Client: The binder covers a helix and the adjoining sheet of a class I SAM-dependent methyltransferase from Actinomycetes.

The target sequence is: MVELGPGTGAFTDVIQRRLGGRGHHLAVELNPVFAGRLADRYPGLDVVVSDAAHLGELLGERGLGQADVIVSGLPWAAFSARRQGSVLDAVREAMAPAAAFTTFAYVHALWAPPARRLRFALRDAFEEVVVGRTVWRNVPPALVYHARRPRALAAA

The starting 66-residue minibinder is: VLSPEERLLLRILERAFDRADEEFDRRRAADPSIRRRSPAAQNRLFRRLFVAGLRAEHERVRRQQQ

Predicted structure:
Amino acid sequence: MVELGPGTGAFTDVIQRRLGGRGHHLAVELNPVFAGRLADRYPGLDVVVSDAAHLGELLGERGLGQADVIVSGLPWAAFSARRQGSVLDAVREAMAPAAAFTTFAYVHALWAPPARRLRFALRDAFEEVVVGRTVWRNVPPALVYHARRPRALAAA
Amino acid sequence: VLSPEERLLLRILERAFDRADEEFDRRRAADPSIRRRSPAAQNRLFRRLFVAGLRAEHERVRRQQQ
């Protein structure tokens, strides 16, 4: 199981408690302070300070095959289109054929360009995308995505 | 303090684990040959059931919007 952008470790805690040694838990965190705190708190966590775009290399260095599950807390709305594409390409290459990619996305508004760009990028990258959202009176809606069956990358 | 999107995905993850554990136990009870598989093979089965649970929980959330 791969975790991208664990941040404060809310999902890290659930995965560490519930996976129970039934899979490898690799966490990829760009912020070395967060990564250090996670490593101290979760001795069984394989946490690495790295860009999520390097996921394939990180799996290879560990002798791991393709991932069955990728969970993301990455700040998609803050990414440029180029960076978003690079990370999604790394995710697609890392996924086993039957794997799932799930992420939340904090966005200021559903109609804003970052929210539209992410949804379009996911549907372009994956054959199956399920979008869940909440409606809140006083806050932006919470968005969660479930994506499966990565489309093949363009031939070199 | 958890954000609303963190709470939503956290609930999805926890429910998917519950589904996978329940289905894994049911399958092992119904088919004793599963218990004789290698630990790695049984762990792969669990992770596939977790993927199925994730999909089911995301679909449940999507339907509740309608």
């Amino acid at each position: 199981m791969v975790e991208l952008g664990p941040g404060t470790g809310a999902f890290t805690d659930v995965i560490q408690r519930r996976l129970g040694g039934r899979g490898h838990h690799l966490a990829v965190e760009l912020n070395p302070v967060f990564a250090g705190r996670l490593a101290d708190r979760y001795p069984g966590l394989d946490v690495v300070v790295s860009d999520a775009a390097h996921l394939g290399e990180l799996l290879g260095e560990r002798g791991l095959g393709q991932a069955d599950v990728i969970v993301s807390g990455l700040p998609w709305a803050a990414f440029s289109a180029r960076r978003q594409g690079s990370v999604l390409d790394a995710v697609r290459e890392a996924m086993a054929p039957a794997a799932a990619f799930t992420t939340f996305a904090y966005v200021h508004a559903l109609w804003a360009p970052p929210a539209r760009r992410l949804r379009f990028a996911l549907r372009d990258a994956f054959e199956e995308v399920v979008v869940g959202r909440t409606v809140w009176r006083n806050v932006p809606p919470a968005l969660v995505y479930h994506a499966r069956r990565p489309r093949a990358l363009a031939a070199a | 303090v958890l954000s609303p999107e963190e709470r939503l995905l956290l609930r999805i993850l926890e429910r998917a684990f519950d589904r996978a554990d329940e289905e894994f136990d049911r399958r092992r009870a119904a088919d004793p040959s599963i218990r004789r598989r290698s630990p790695a093979a049984q762990n792969r089965l669990f992770r596939r059931l977790f993927v199925a649970g994730l999909r089911a929980e995301h679909e449940r959330v999507r339907r509740q919007q309608q």

Consultant: The structures and the effect of every mutation are inferred from computer predictions, not measured. Each mutant is built on and compared with the incumbent, the best design so far. Mutations are in the binder, and the residues they contact are the target's.

Client: Take F46Q, H58V, V61T and Q65E. Phe46 touches Arg22, Val61 touches Gly132, and His58 and Gln65 hydrogen-bond to Thr102 and the Arg133 backbone, respectively.

Consultant: Predicted affinity falls. Thr61 bonds to the Arg133 backbone, but both original hydrogen bonds vanish and Gln46 only grazes Arg22. Those losses probably outweigh the gain.

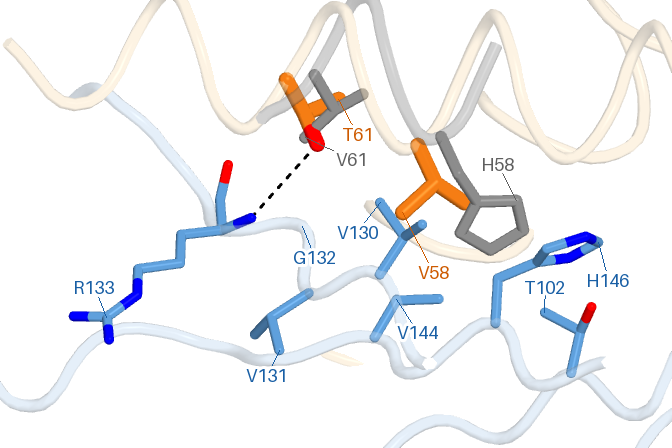
H58V and V61T near target Thr102, Arg133 and His146, with old side chains gray, new ones orange and target residues blue. These views use one predicted model apiece and draw its polar contacts as dashes; the text counts only contacts that most of the models share.

Client: What about L9Q, F17W, R47V and Q65S? Leu9 meets Phe11 and Phe104, Phe17 lies along the target helix, Arg47 pairs with Asp68, and Gln65 bonds to Arg133.

Consultant: Predicted affinity is far lower, with no reliable placement of the binder. Polar glutamine between aromatic rings is one possible cause.

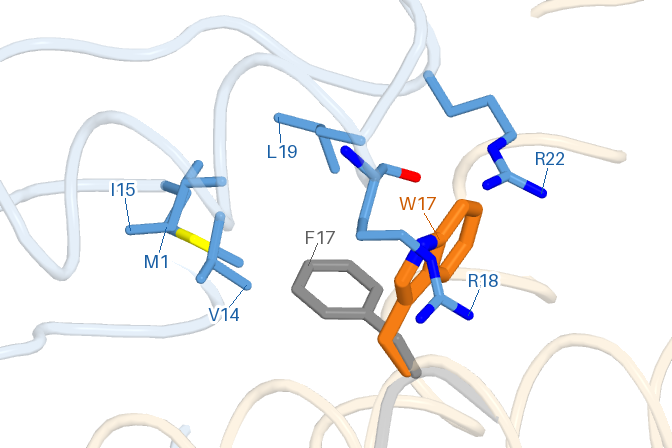
F17W overlaid on the incumbent's pose, near target Ile15, Arg18 and Leu19.

Client: And E59R alone? Glu59 rests against Val130.

Consultant: It is computed to be strongly unfavorable, and the binding pose becomes uncertain. That lone contact does not explain why.

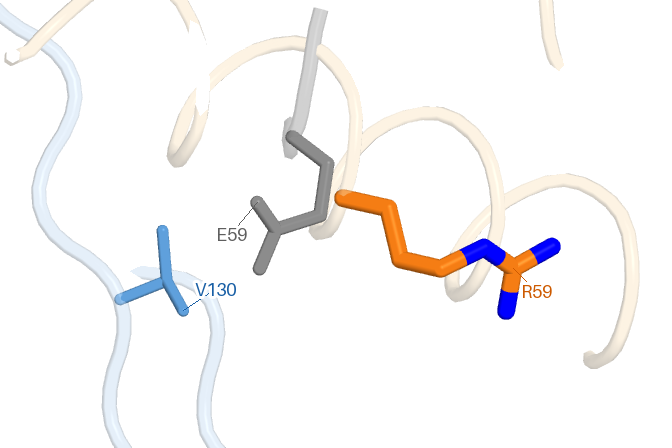
E59R beside target Val130.

Client: Consider E6D, L9I, E14F and R55Q. Glu6 and Leu9 touch Phe11 and Phe104, while Glu14 forms a salt bridge with Arg17, and Arg55 with Glu128.

Consultant: Predicted affinity falls steeply, leaving no dependable complex. Removing two charge pairs may contribute, as may reshaping the contact with the rings.

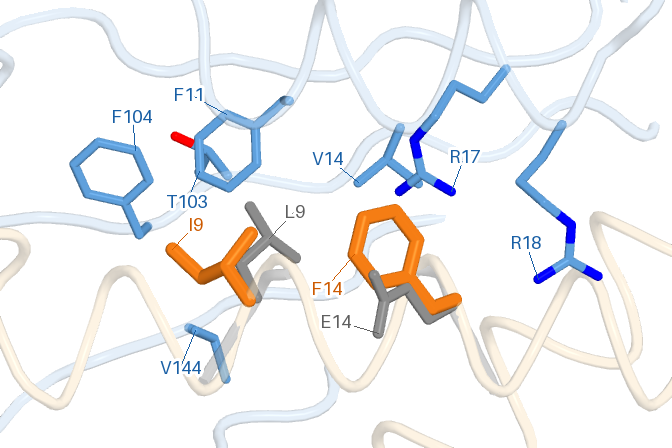
L9I and E14F overlaid on the incumbent's pose, near target Phe11, Arg17 and Phe104.

Client: What does L13A do? Leu13 sits against Phe11 and Val71.

Consultant: Predicted affinity is much lower, and the binder has no clear position. Alanine is probably too short to cover this hydrophobic patch.

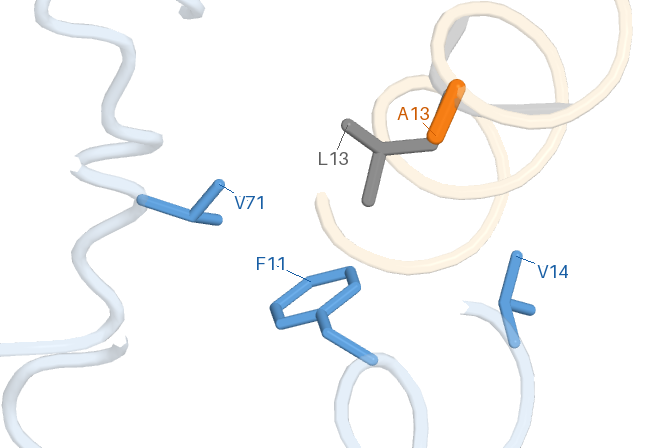
L13A overlaid on the incumbent's pose, near target Phe11 and Val71.

Client: How about L9A, L10V, E14P and F17Y? All four original residues face the target helix, between Phe11 and Leu19.

Consultant: The set is computed to be very unfavorable, with no trustworthy pose. Proline may disrupt the binder's first helix, while the smaller replacements for leucine offer less packing surface.

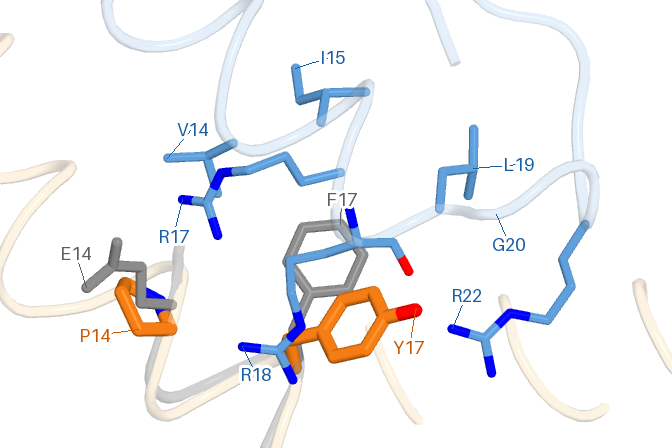
F17Y and E14P overlaid on the incumbent's pose, near target Val14, Arg17 and Arg18.

Client: And E5N, L9I, F17Y and R47K? Glu5 touches Phe104 and Tyr106, Leu9 touches Phe11, Phe17 meets Ile15, and Arg47 pairs with Asp68.

Consultant: Predicted affinity falls sharply, and the docking is unresolved. Even similar side chains may fit differently, though no one mutation can be blamed here.

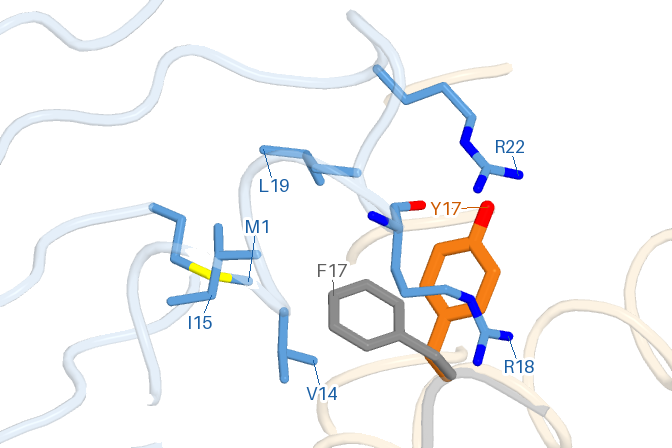
F17Y overlaid on the incumbent's pose, near target Ile15, Arg18 and Leu19.

Client: What about N43D? Asn43, in the binder's third helix, leans on Arg22.

Consultant: Predicted affinity rises, making this the incumbent. Asp43 only brushes Arg22 and Gly23, but its negative charge may suit the arginine. Elsewhere, binder Phe17 gains a backbone hydrogen bond to Arg18, while binder Arg47 loses its bond to Arg22.

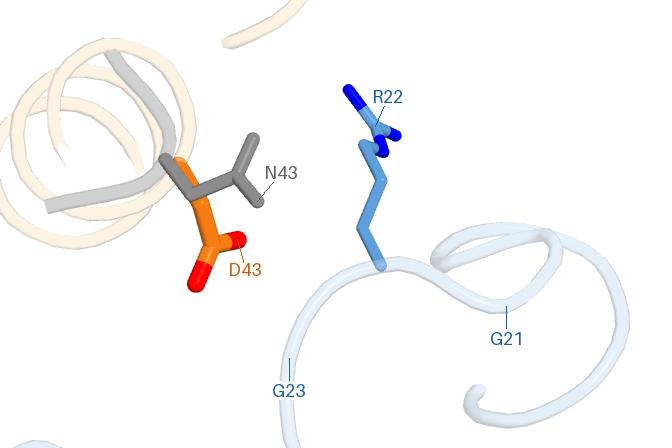
N43D beside target Gly21, Arg22 and Gly23.

Client: Take P4D, I12V, L13Y and R55M. Pro4 grazes Ala142, Ile12 touches Val144, Leu13 meets Phe11 and Val71, and Arg55 pairs with Glu128.

Consultant: Predicted affinity is far lower, without a credible pose. Tyrosine may be too bulky or polar for the leucine's place.

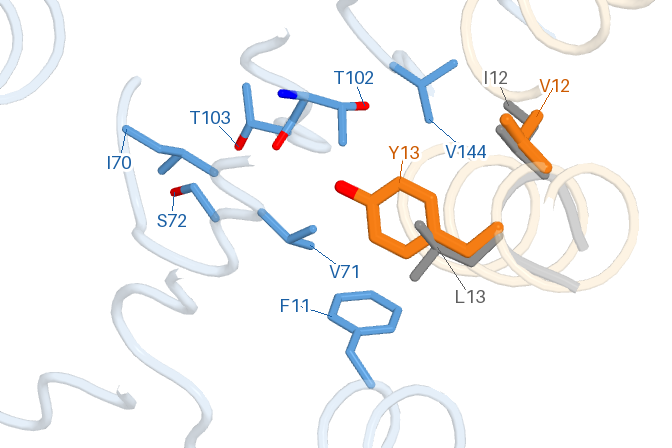
L13Y and I12V overlaid on the incumbent's pose, near target Phe11, Val71 and Val144.

Client: And E14Y? Glu14 touches Val14 and now pairs with both Arg17 and Arg18.

Consultant: That is computed to be highly unfavorable, and no definite arrangement emerges. A bulky neutral ring is probably a poor substitute for an acid beside two arginines.

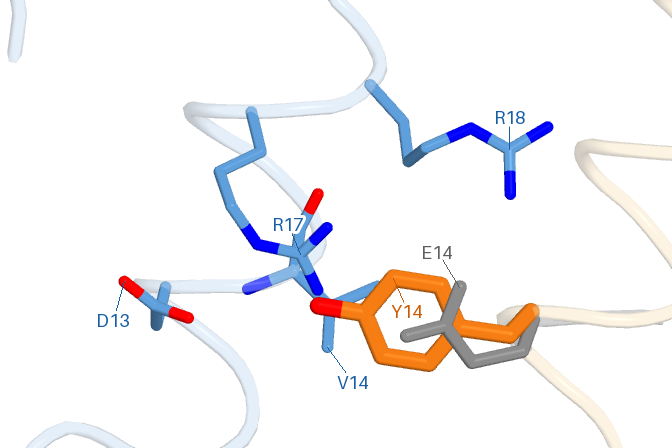
E14Y overlaid on the incumbent's pose, near target Val14, Arg17 and Arg18.

Client: How does L10F fare? Leu10 lies against Phe11 and Val14.

Consultant: Predicted affinity falls a long way, and the placement becomes doubtful. Phenylalanine is still hydrophobic, so its size or shape is the likely problem.

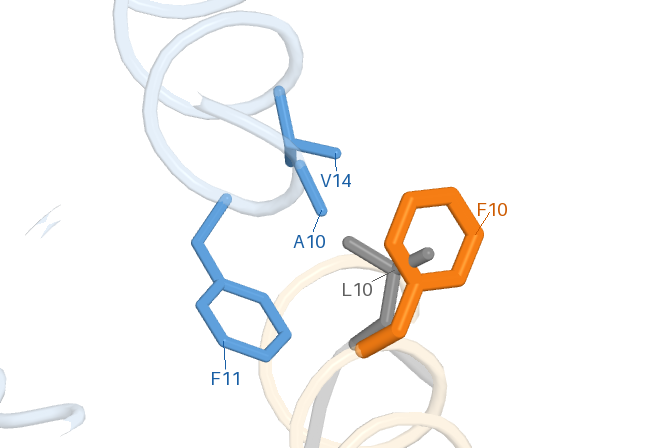
L10F beside target Ala10, Phe11 and Val14.

Client: And F17D? Phe17 covers Val14, Ile15, Arg18 and Leu19, and has a backbone hydrogen bond to Arg18.

Consultant: It is computed to be strongly unfavorable, leaving the binder's position unsettled. A small, charged aspartate probably cannot replace the ring on this largely hydrophobic patch, even with an arginine nearby.

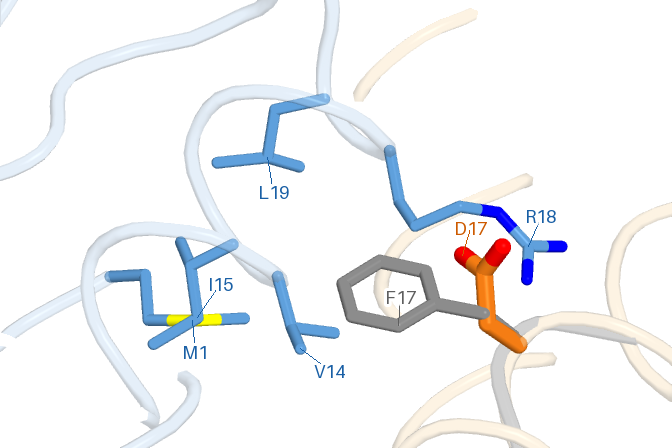
F17D overlaid on the incumbent's pose, near target Val14, Ile15, Arg18 and Leu19.

Client: What of L9I by itself? Leu9 contacts Phe11, Thr103 and Phe104.

Consultant: Predicted affinity is much lower, with no reliable pose. Isoleucine branches closer to the backbone and may fit badly here. This mutation could have been enough to undermine both earlier mutants that carry it.

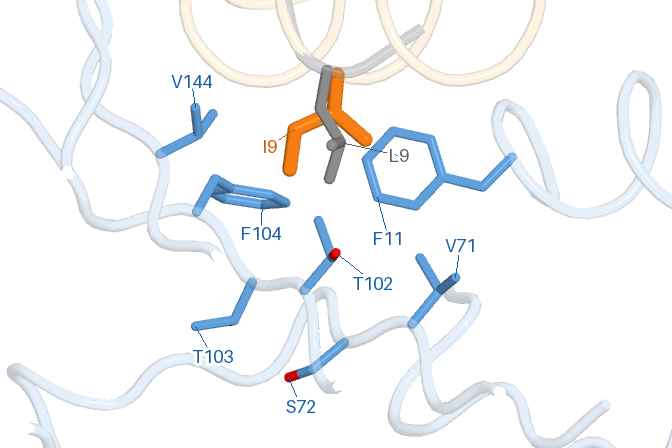
L9I among target Phe11, Thr103 and Phe104.

Client: Consider V51A and R55T. Val51 touches Ala100, and Arg55 pairs with Glu128 but lies close to the positive Arg148.

Consultant: Predicted affinity is higher, and both mutations join the incumbent. Thr55 hydrogen-bonds to His146 and rests against Arg148, while Ala51 makes only light contacts. The new bond and reduced repulsion may outweigh the lost salt bridge, though neither mutation is seen alone.

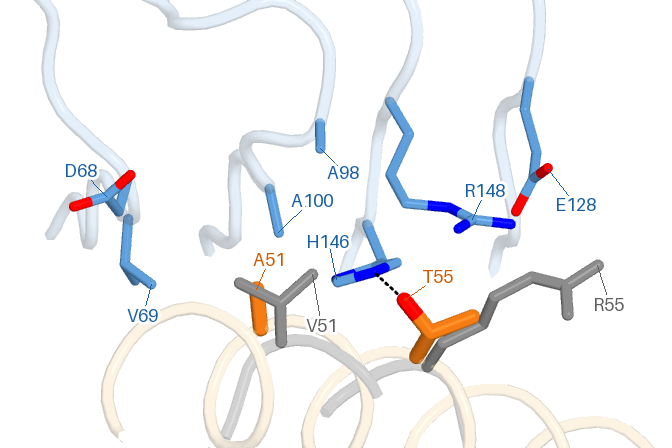
R55T and V51A near target Ala100, Glu128, His146 and Arg148.

Client: And P39K, R47L, F50L and Q65S? Pro39 has no persistent contact, Arg47 pairs with Asp68, Phe50 covers Met1 and Val69, and Gln65 bonds to Arg133.

Consultant: The set is computed to be favorable and is carried forward. Lys39 hydrogen-bonds to the Gly21 backbone, Leu47 touches Asp68 without a salt bridge, Leu50 keeps both partners, and Ser65 has a backbone hydrogen bond with Arg133. The added loop contact may help, but the credit cannot be divided.

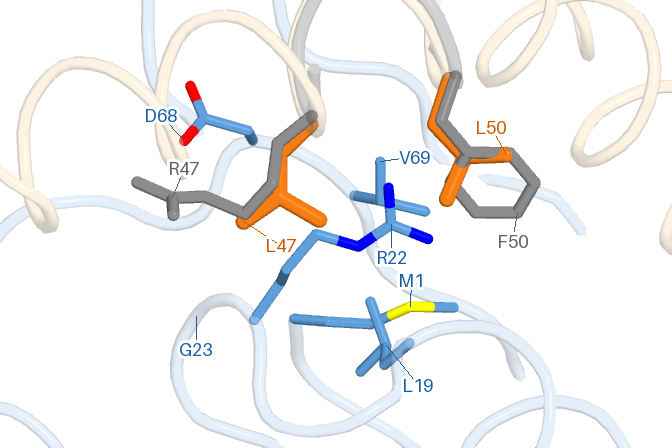
R47L and F50L near target Met1, Asp68 and Val69.

Client: What about E6F and H58F? Glu6 touches Phe11 and Phe104, and His58 hydrogen-bonds to Thr102.

Consultant: Predicted affinity falls. Phe6 adds Ala10 and Phe58 spreads across more of the sheet, but the Thr102 bond disappears. Broader packing may not repay that loss.

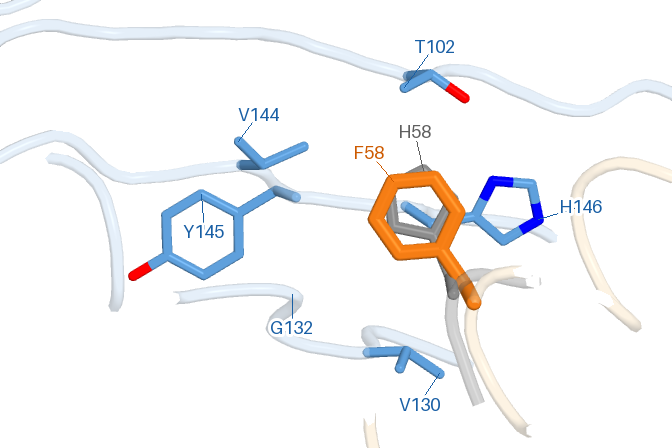
H58F near target Thr102, Val130, Val144 and His146.

Client: And L10A with E14Q? Leu10 covers Ala10, Phe11 and Val14, while Glu14 pairs with Arg17 and Arg18.

Consultant: Predicted affinity is lower. The alanine reaches only Phe11, and Gln14 has a backbone hydrogen bond with Arg18 but neither salt bridge. Thinner packing and lost charge pairing could both matter.

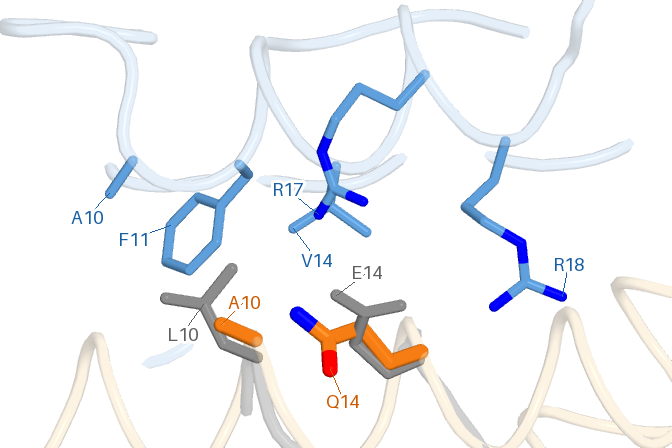
E14Q and L10A near target Phe11, Val14, Arg17 and Arg18.

Client: Take D43V, E59K, S65E and Q66N. Asp43 now hydrogen-bonds to the Gly23 backbone, Glu59 grazes Val130, Ser65 bonds to Arg133, and Gln66 brushes it.

Consultant: Predicted affinity falls sharply, despite a new salt bridge from Lys59 to Glu128. Val43 touches only Arg22, and binder Lys39 loses its Gly21 bond, suggesting a looser hold on that loop. Given E59R, a positive charge at position 59 is also suspect.

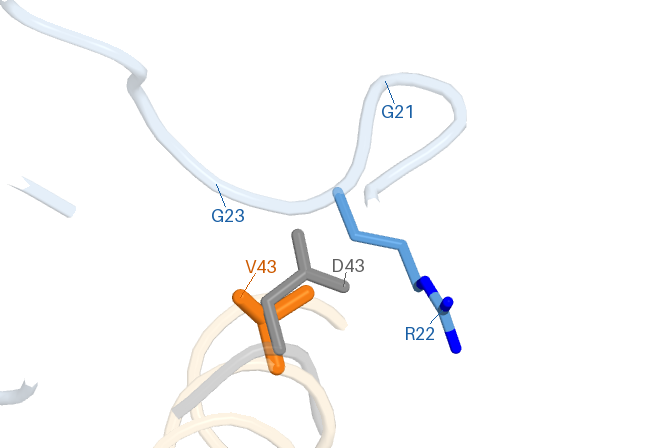
D43V beside target Gly21, Arg22 and Gly23.

Client: How about L9Y, F17M, L54T and Q64L? Leu9 sits between Phe11 and the sheet, Phe17 meets Ile15, Arg18 and Leu19, Leu54 touches Thr102, and Gln64 grazes Val135.

Consultant: The combination is computed to be unfavorable. Tyr9 hydrogen-bonds to Thr102, Met17 keeps the same partners, Thr54 adds Ala100, and Leu64 has no lasting contact. Binder Glu5 and Leu8 lose some contacts, so tyrosine may shift the first helix, but the cause is unclear.

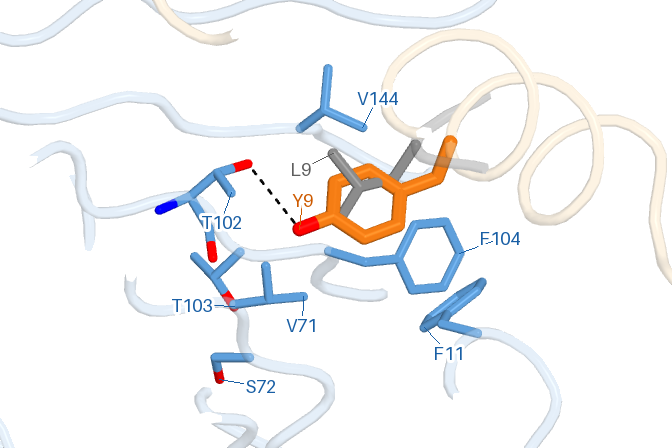
L9Y among target Phe11, Val71, Thr102 and Phe104.

Client: Which design comes out best overall?

Consultant: The incumbent with P39K, N43D, R47L, F50L, V51A, R55T and Q65S. Its predicted affinity is far higher than the starting design's, and its interface is confidently modelled.

Its sequence is: VLSPEERLLLRILERAFDRADEEFDRRRAADPSIRRRSKAAQDRLFLRLLAAGLTAEHERVRRQSQ

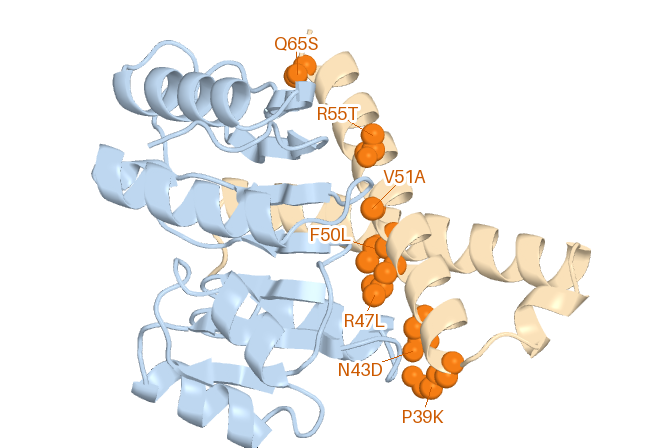
The final complex, with the target pale blue, the binder pale orange and side chains that differ from the start as orange spheres.

Client: What does this target want from a binder?

Consultant: On the binder's first helix, the predictions favor leucines at 9, 10 and 13 and phenylalanine at 17, covering the hydrophobic surface around target Phe11, Val14, Ile15 and Phe104. Acids at binder positions 14, 18 and 21 complement target Arg17, Arg18 and Arg22.

On the third helix, they favor Asp43 by the target's loop and His58 bonded to Thr102, although the histidine is only replaced alongside other mutations. Binder Lys39, Leu47, Leu50, Ala51, Thr55 and Ser65 are likewise supported only in combination.

The predictions argue most directly against isoleucine at 9, phenylalanine at 10, alanine at 13, tyrosine at 14, aspartate at 17 and arginine at 59. They favor closely fitted hydrophobic side chains, bordered by matching charges and hydrogen bonds, over simply adding bulk.